Single replacements in a minibinder against a Clostridium DUF3168 domain-containing protein

The target is a DUF3168 domain-containing protein from Clostridium, or possibly one domain of it: MSKTIELRKLIVKLLKEVNKSVFYENANDKAEYPYIVYNLDNMNTVNYPRNDIILTIDVWDRNKDTVTVETLADKIEDILNMLNKPNEKSFPTFYLEDRMSIDDEDPLIRRRQLKFKIENYYIGG

The starting design is an 87-residue minibinder: NNYKKVMHQIDMITLKVKRKIVKVMKKGDSKKNKKKLKQLNKLHFKLLKHRRKLEKKYEKLKAKGKEDEGKYEIDEDLVKEAKELLQ

Modelled complex:
Amino acid sequence: MSKTIELRKLIVKLLKEVNKSVFYENANDKAEYPYIVYNLDNMNTVNYPRNDIILTIDVWDRNKDTVTVETLADKIEDILNMLNKPNEKSFPTFYLEDRMSIDDEDPLIRRRQLKFKIENYYIGG
Amino acid sequence: NNYKKVMHQIDMITLKVKRKIVKVMKKGDSKKNKKKLKQLNKLHFKLLKHRRKLEKKYEKLKAKGKEDEGKYEIDEDLVKEAKELLQ
């Protein structure tokens, strides 16, 4: 199994412990609040012995307050920051790099964005 | 500056520590293996912190246009600890 697909499987599994609704890249039109969208971007560095990846996670809610969106963001931070989960070929480590509130034209839309650096060391040989 | 050289040294040690962690995890759940794994995980965390500290120093100098002025040293206590644990 490719290391990218293995990494995505790990991320989805962990995010689904936080919220039932998790989407890669884009939510569909029927997505119900709250939901999570995540993206992976290579940092365009091919470094031996590791590959660096940016994981961007957006937590979306529609609510008059921010309790739900902040609670979900806190949970994501708690489970992912400094996480070490090896598989057969790689050993990624997750670091929280940034967490920010993003405003929307609709004042009831609550959005929190977390960015993690994933340092994915190649341990297989 | 010697940034890339030092960071590569840290990354190679970190790779070896990660490989050892996986090997010890495969040996089973004895008391000796659990103790070894705890020591390796602590070392692993120290290596990650050391790397992040040097990276932040580099980024700060780079933001000032002074990246060529940086001098970086690997933590030799971590190297010694790694040599002992990787045996």
């Amino acid at each position: 199994m490719s290391k990218t697909i293995e990494l995505r499987k790990l991320i989805v599994k962990l995010l689904k412990e936080v919220n039932k609704s998790v989407f890669y890249e884009n939510a569909n039109d029927k997505a119900e609040y709250p939901y999570i969208v995540y993206n992976l971007d290579n940092m365009n560095t091919v470094n031996y012995p590791r590959n660096d990846i940016i994981l961007t996670i957006d937590v979306w809610d529609r609510n008059k307050d921010t309790v739900t969106v902040e609670t979900l963001a806190d949970k994501i931070e708690d489970i992912l920051n400094m996480l070490n989960k090896p598989n057969e070929k790689s050993f990624p480590t997750f670091y929280l790099e940034d967490r920010m509130s993003i405003d929307d034209e609709d004042p009831l839309i609550r959005r929190r964005q977390l960015k993690f650096k994933i340092e994915n060391y190649y341990i297989g040989g | 500056n010697n940034y890339k050289k030092v960071m590569h040294q840290i990354d190679m040690i970190t790779l070896k520590v990660k490989r050892k962690i996986v090997k010890v995890m495969k040996k089973g759940d004895s008391k000796k293996n659990k103790k070894k794994l705890k020591q390796l995980n602590k070392l692993h965390f120290k290596l990650l912190k050391h790397r992040r500290k040097l990276e932040k120093k580099y980024e700060k100098l780079k933001a000032k246009g002074k990246e060529d002025e940086g001098k970086y040293e690997i933590d030799e206590d971590l190297v010694k600890e790694a040599k002992e644990l990787l045996q």

The site on the target combines strands and loops. The strands contribute the aromatic residues F91, Y95, Y121 and Y122, the charged R50, K117 and E119, and M82, N84 and T93. The loops contribute Y48, P49, P86, N87, E88 and I123. The starting binder meets this surface with two helices, using residues from D11 to M25 in helix 1 and from H44 to E55 in helix 2.

All structures and binding outcomes here are computed, and none is measured. Each mutant carries one replacement in the binder and is compared with the current lead, the best design up to that point, which is initially the starting design.

1. R52K. Binder R52, in helix 2, rests against target Y95 and forms a salt bridge with target E97. The replacement is predicted to be harmless and is not carried forward. Lysine keeps the salt bridge but gives up the contact with Y95. Elsewhere, binder H44 and F45 reach target T93, and binder K18 loses a hydrogen bond to the backbone of target F91. Exchanging one long cation for another probably leaves the local chemistry much as it was.

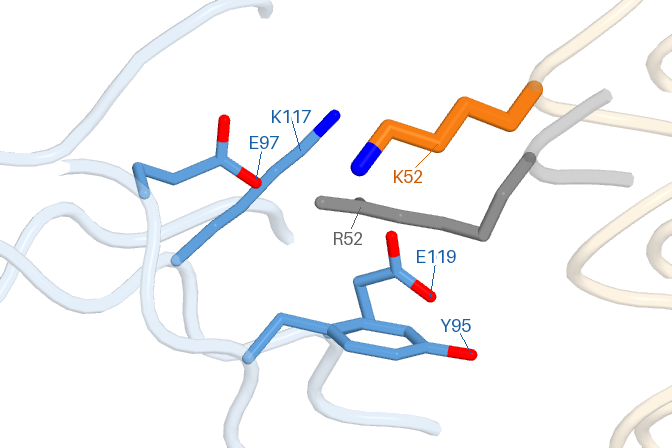
R52K is shown beside target Y95, E97, K117 and E119, with the old side chain in gray, the new one in orange and the target's residues in blue. These views use one predicted model apiece and draw its polar contacts as dashes; a bond that most other predictions lack is treated as absent in the text.

2. E55D. In helix 2, binder E55 pairs with target K117 while lying close to the like charge of target E119. The mutant ranks level with the current lead, which stays in place. The shorter aspartate loses the salt bridge and remains near E119, while binder R51 no longer touches target R50 or lies near K117. The salt bridge may be worth little, or its loss may be offset by less repulsion around R51.

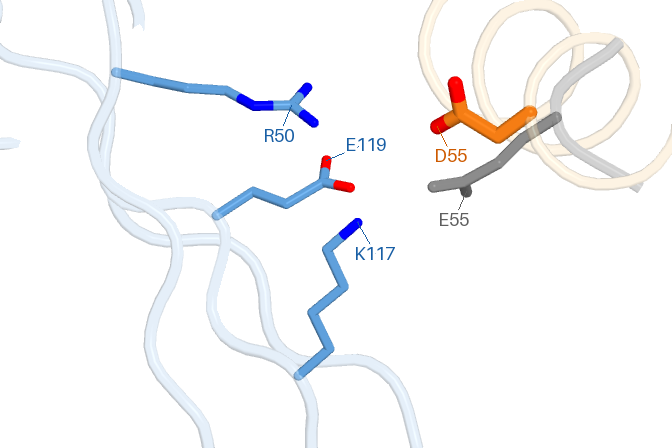
E55D is shown with target R50, K117 and E119.

3. R52N. This mutant puts a short, neutral amide in place of the binder arginine that contacts target Y95 and E97. It ranks better and becomes the current lead. Binder N52 makes neither of those contacts and only grazes target E119. In addition, binder D11 loses its salt bridge to target R50, and binder E55 comes near the like charge of target D52. These changes do not account for the gain. Since lysine makes no difference here, one possibility is that a short side chain fits more easily than either long cation.

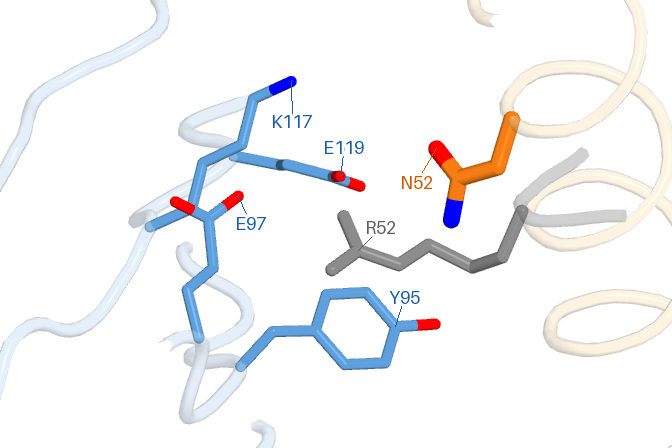
R52N is shown with target Y95, E97, K117 and E119.

4. L15F. Binder L15, in helix 1, sits against a hydrophobic cluster formed by target P49, Y121 and I123. Phenylalanine is predicted to be harmful, and leucine is retained. The ring touches the same residues, and the salt bridge between binder D11 and target R50 returns, so lost contacts are not the explanation. A broad, rigid ring may fit the cluster less comfortably than leucine does.

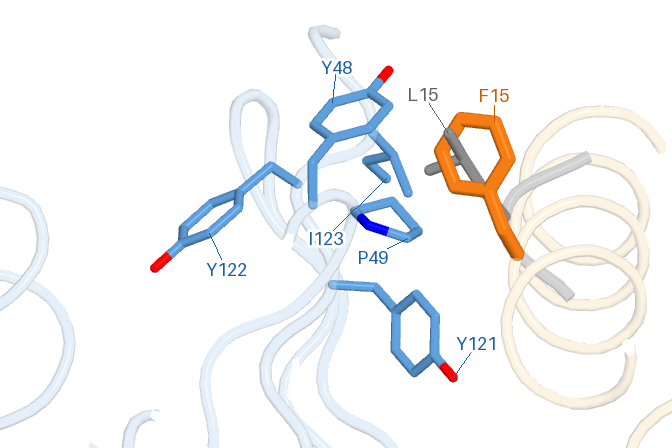
L15F is shown with target Y48, P49, Y121, Y122 and I123.

5. F45W. In the current lead, binder F45 of helix 2 lies on target M82 and T93. Tryptophan leaves the ranking essentially unchanged and is not adopted. It contacts the same target residues, which suggests that there is room for a larger ring but little further surface for it to cover.

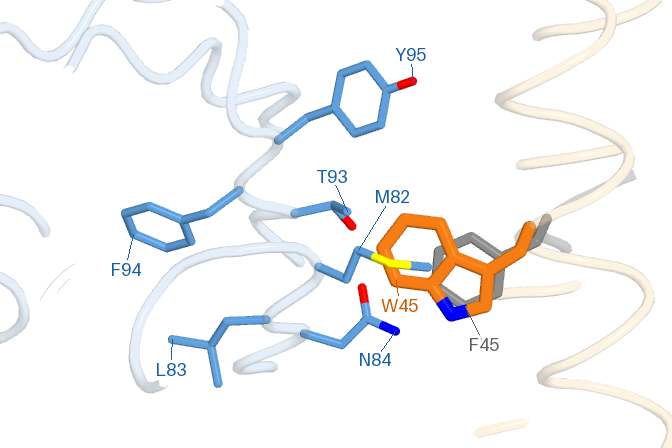
F45W is shown with target M82, L83, N84, T93, F94 and Y95.

6. H44S. Binder H44, also in helix 2, makes only glancing contact with target N84 and T93. The replacement is predicted to be helpful, and the current lead now carries R52N+H44S. Serine just brushes N84 and adds no new interaction, so the contacts leave the gain unexplained. Removing a bulky ring that contributes little may let the helix settle more easily.

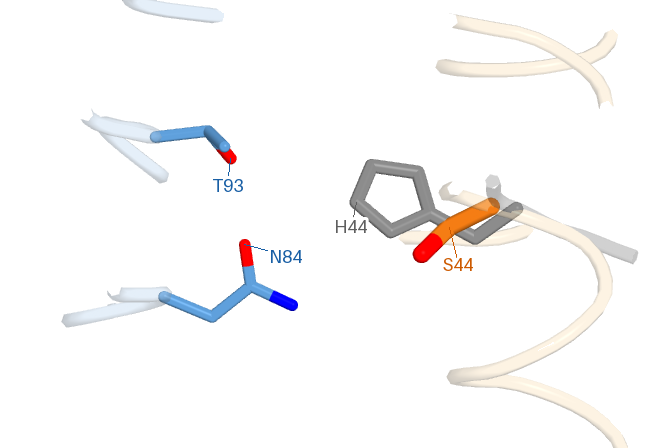
H44S is shown with target N84 and T93.

7. L15E. An acidic side chain takes the place of the binder leucine that contacts target P49, Y121 and I123. This mutant ranks far worse and is discarded. The binder adopts a different pose, in which E15 forms a salt bridge with target R50 instead of packing into the cluster. A carboxylate is costly to bury against nonpolar side chains, which probably disfavors the original arrangement, and the new ion pair does not make up for it.

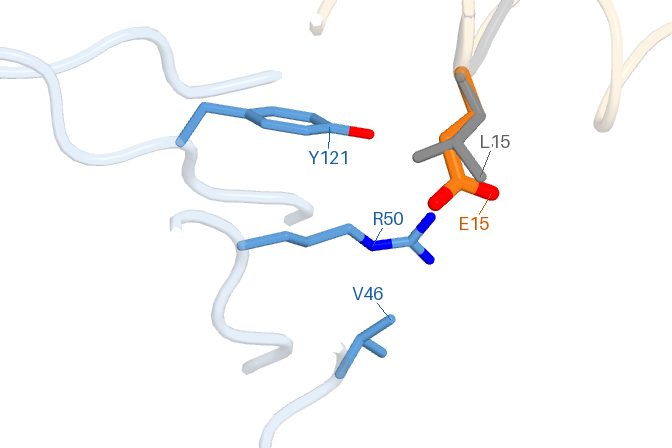
L15E is shown with target V46, R50 and Y121, with the earlier binder superposed on the mutant's pose.

8. I21E. Binder I21, in helix 1, leans on the ring of target F91. The mutant ranks worse, so isoleucine stays. Glutamate still touches F91, but it brings a negative charge to an aromatic side chain that offers no complementary charge. Partial loss of water around the carboxylate is a plausible source of the penalty.

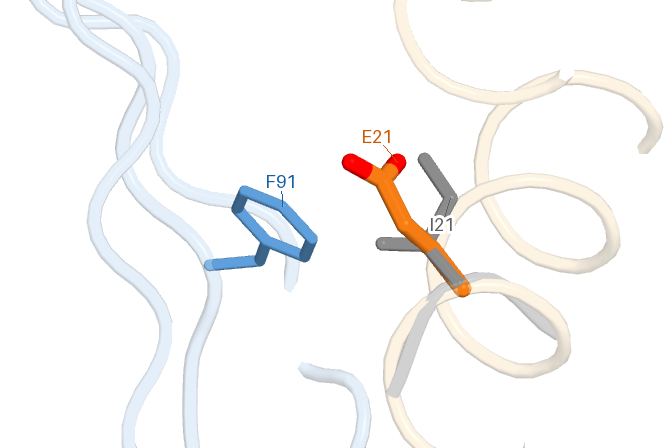
I21E is shown with target F91.

9. V22L. The neighboring binder residue, V22, contacts target P86 and F91. Lengthening it to leucine is predicted to be harmful, and the current lead is unchanged. L22 keeps those contacts and extends to target I123, while binder R19 stops packing against I123. The larger side chain may simply displace its neighbor, so that added hydrophobic bulk gives a poorer fit.

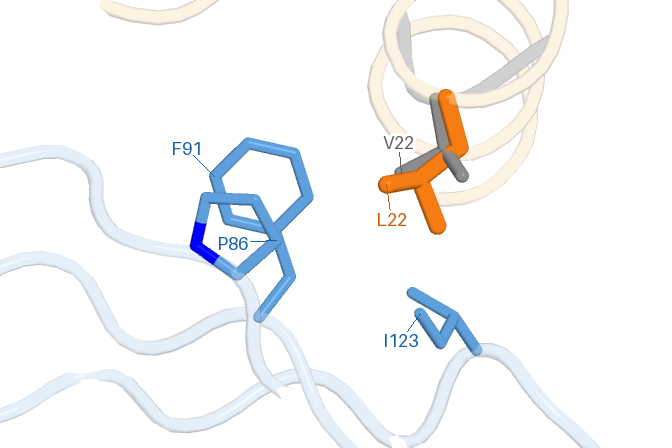
V22L is shown with target P86, F91 and I123.

10. K18E. Binder K18, in helix 1, lies along target F91 and Y121 and donates a hydrogen bond to target T93. With the charge reversed, the design ranks far worse and is dropped. The prediction gives no reliable binding pose, so new contacts cannot be assigned. Glutamate has a shorter nonpolar stem than lysine and would probably hold its carboxylate against the aromatic rings.

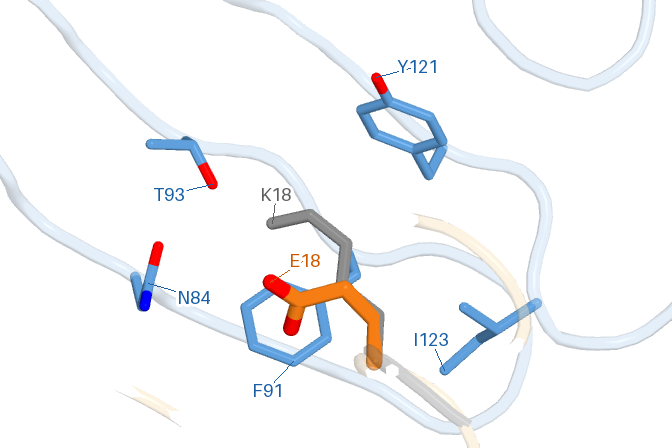
K18E is shown with target N84, F91, T93, Y121 and I123, with the mutant superposed on the earlier design's pose.

11. R51Y. Binder R51, in helix 2, touches target R50 and sits near the positive charges of both that residue and target K117. Tyrosine is predicted to be harmless, with no advantage, and arginine remains. Y51 still rests on R50 without the repulsion, and binder D11 regains its salt bridge to R50. Both changes look favorable on paper, so the flat result suggests that charge pairing around R50 counts for little.

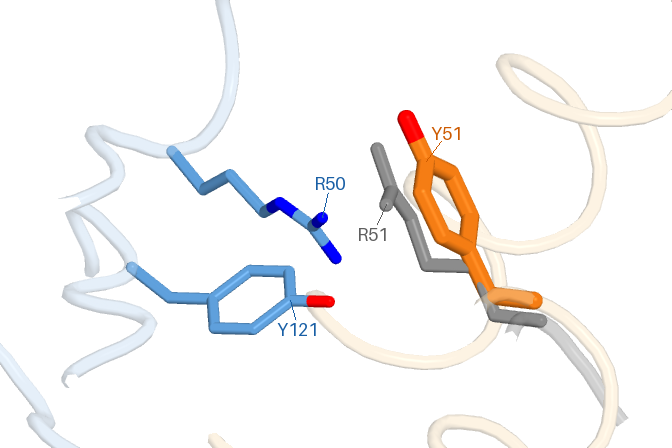
R51Y is shown with target R50 and Y121.

12. L15F. This replacement is now made in the design that includes H44S, where binder L15 still contacts target P49, Y121 and I123. As in mutant 4, it ranks worse and is not kept. This time F15 touches P49, Y122 and I123 but not Y121, and binder D11 also loses its packing against Y121. The different contacts and matching outcome support the inference that the ring is a poor shape for this cluster.

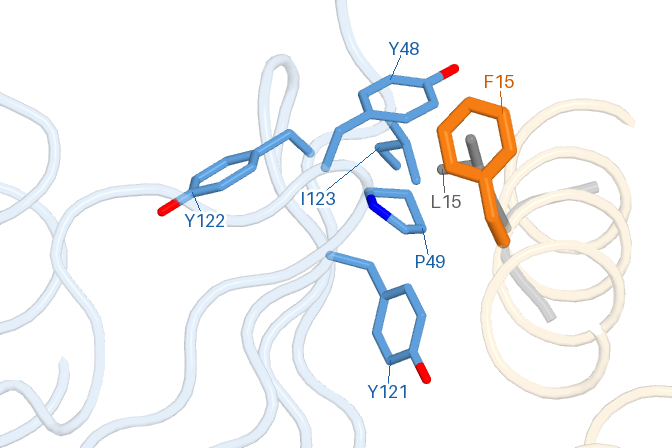
L15F is shown in the H44S background with target Y48, P49, Y121, Y122 and I123.

13. I21S. A small polar residue replaces the binder isoleucine that rests on target F91. The ranking is about the same, and the current lead stands. Serine scarcely reaches F91, so packing from this position appears dispensable. The penalty for I21E is therefore more likely to come from introducing glutamate than from removing isoleucine.

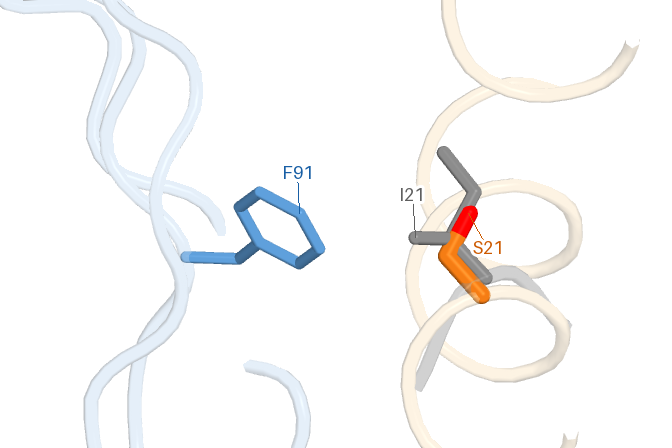
I21S is shown with target F91.

14. F45R. At this stage binder F45 contacts target M82, N84 and T93. Arginine is predicted to be harmless here, though it is not taken forward. R45 makes no consistent contact with the target. The hydrogen bonds from binder K18 to target T93 and from binder N41 to target N84 disappear, as does the salt bridge from binder E55 to target K117, while binder V22 gains contact with target I123. Why these losses cost so little is unclear, but together with F45W the result suggests a tolerant position.

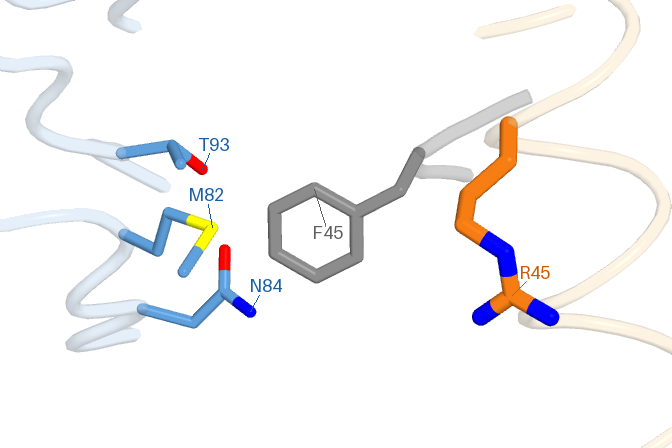
F45R is shown with target M82, N84 and T93.

15. L15I. Binder L15, which spans target P49, Y121 and I123, is exchanged for its isomer. The mutant ranks far worse, and leucine is kept. Of the original partners, I15 reaches only I123. Size and hydrophobicity are nearly unchanged, so shape is the likely cause: isoleucine branches next to the backbone, whereas leucine branches one carbon farther out, where it can spread across the cluster.

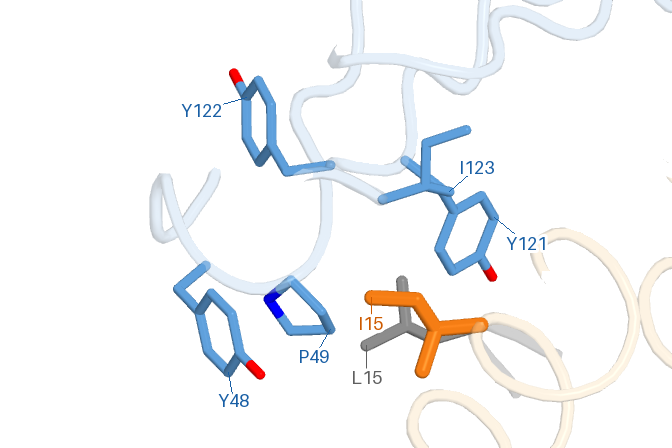
L15I is shown with target Y48, P49, Y121, Y122 and I123.

16. T14Y. Binder T14, in helix 1, sits against target Y121. Tyrosine is predicted to be very harmful and is rejected. No dependable pose emerges for this mutant. The large ring probably cannot fit where threonine meets Y121, and it may hold helix 1 away from the surface.

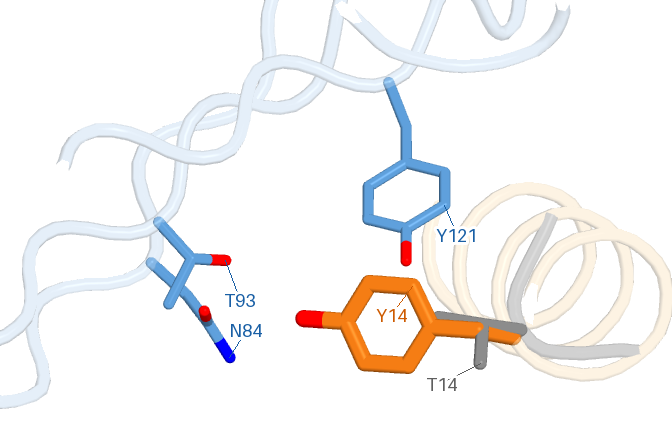
T14Y is shown with target N84, T93 and Y121, with the mutant superposed on the earlier design's pose.

17. L15V. A smaller hydrophobic residue replaces the binder leucine lying on target P49, Y121 and I123. The result ranks worse, leaving the current lead as it is. V15 touches only P49, which is consistent with a side chain too short to span the cluster. Like isoleucine, valine branches near the backbone, although the contacts do not show why it suffers less.

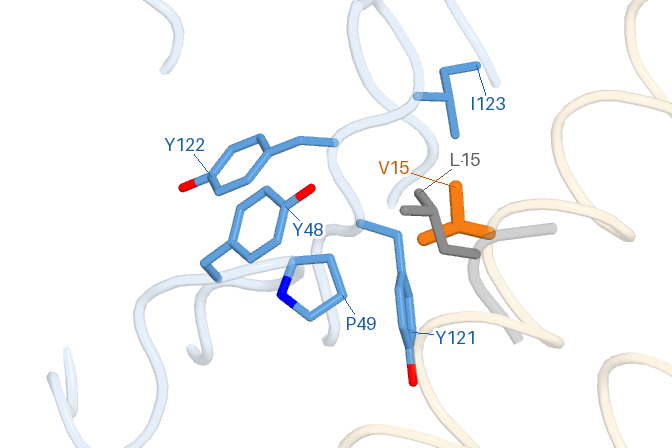
L15V is shown with target Y48, P49, Y121, Y122 and I123.

18. K18M. Methionine replaces the binder lysine that packs along target F91 and Y121 and hydrogen-bonds to target T93. The mutant ranks better and becomes the current lead. M18 gives up the hydrogen bond, keeps both aromatic partners and adds target I123. In helix 2, binder F45 gains target Y95 and binder L48 gains target T93 and Y121, while the contacts of binder V22 with target F91 and of binder F45 with target N84 are lost. Methionine probably preserves the long, flexible reach of lysine without placing a charge in a nonpolar patch, a reading that also fits the result for K18E.

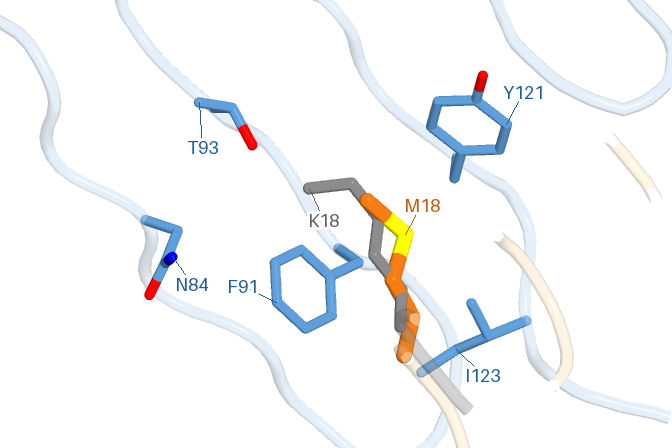
K18M is shown with target N84, F91, T93, Y121 and I123.

The best design overall carries R52N+H44S+K18M. It ranks far better than the starting design, and its interface is predicted with confidence. Its sequence is: NNYKKVMHQIDMITLKVMRKIVKVMKKGDSKKNKKKLKQLNKLSFKLLKHRNKLEKKYEKLKAKGKEDEGKYEIDEDLVKEAKELLQ

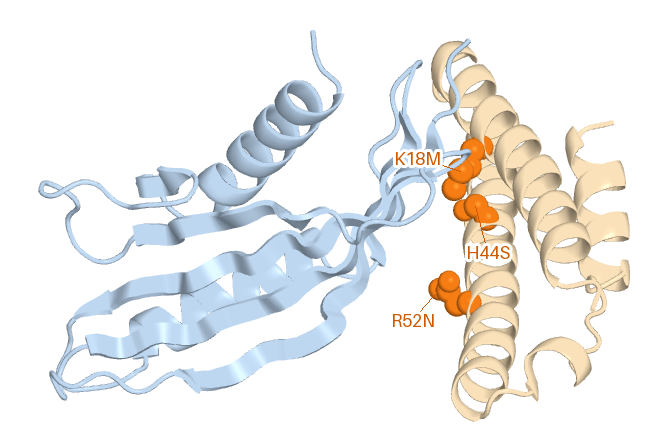
The whole final complex is shown with the target in pale blue, the binder in pale orange and the side chains that differ from the starting design as orange spheres.

For this target, the predictions favor a closely fitted, largely nonpolar face of helix 1 over target P49, F91, Y121 and I123. Binder positions 14, 15 and 18 appear to carry the interface. Position 15 favors leucine over every alternative tried, position 18 favors a long, uncharged side chain such as methionine, and position 14 suits a compact residue such as threonine. Valine is preferred to leucine at position 22, beside target P86. In the final model, binder D11 and R19 flank this core with hydrogen bonds to target Y121 and the backbone of target I123, and binder L48 packs on target T93, Y95 and Y121, although none of these positions is varied.

On helix 2, the predictions favor small, neutral polar residues at positions 44 and 52: serine near target N84, and asparagine, which hydrogen-bonds to target E119 in the final model. Binder positions 45, 51 and 55 tolerate the replacements tried, and making or keeping salt bridges is a poor guide to predicted binding. The replacements to avoid are glutamate at positions 15, 18 and 21, large rings at 14 and 15, side chains branched next to the backbone at 15, and added bulk at 22.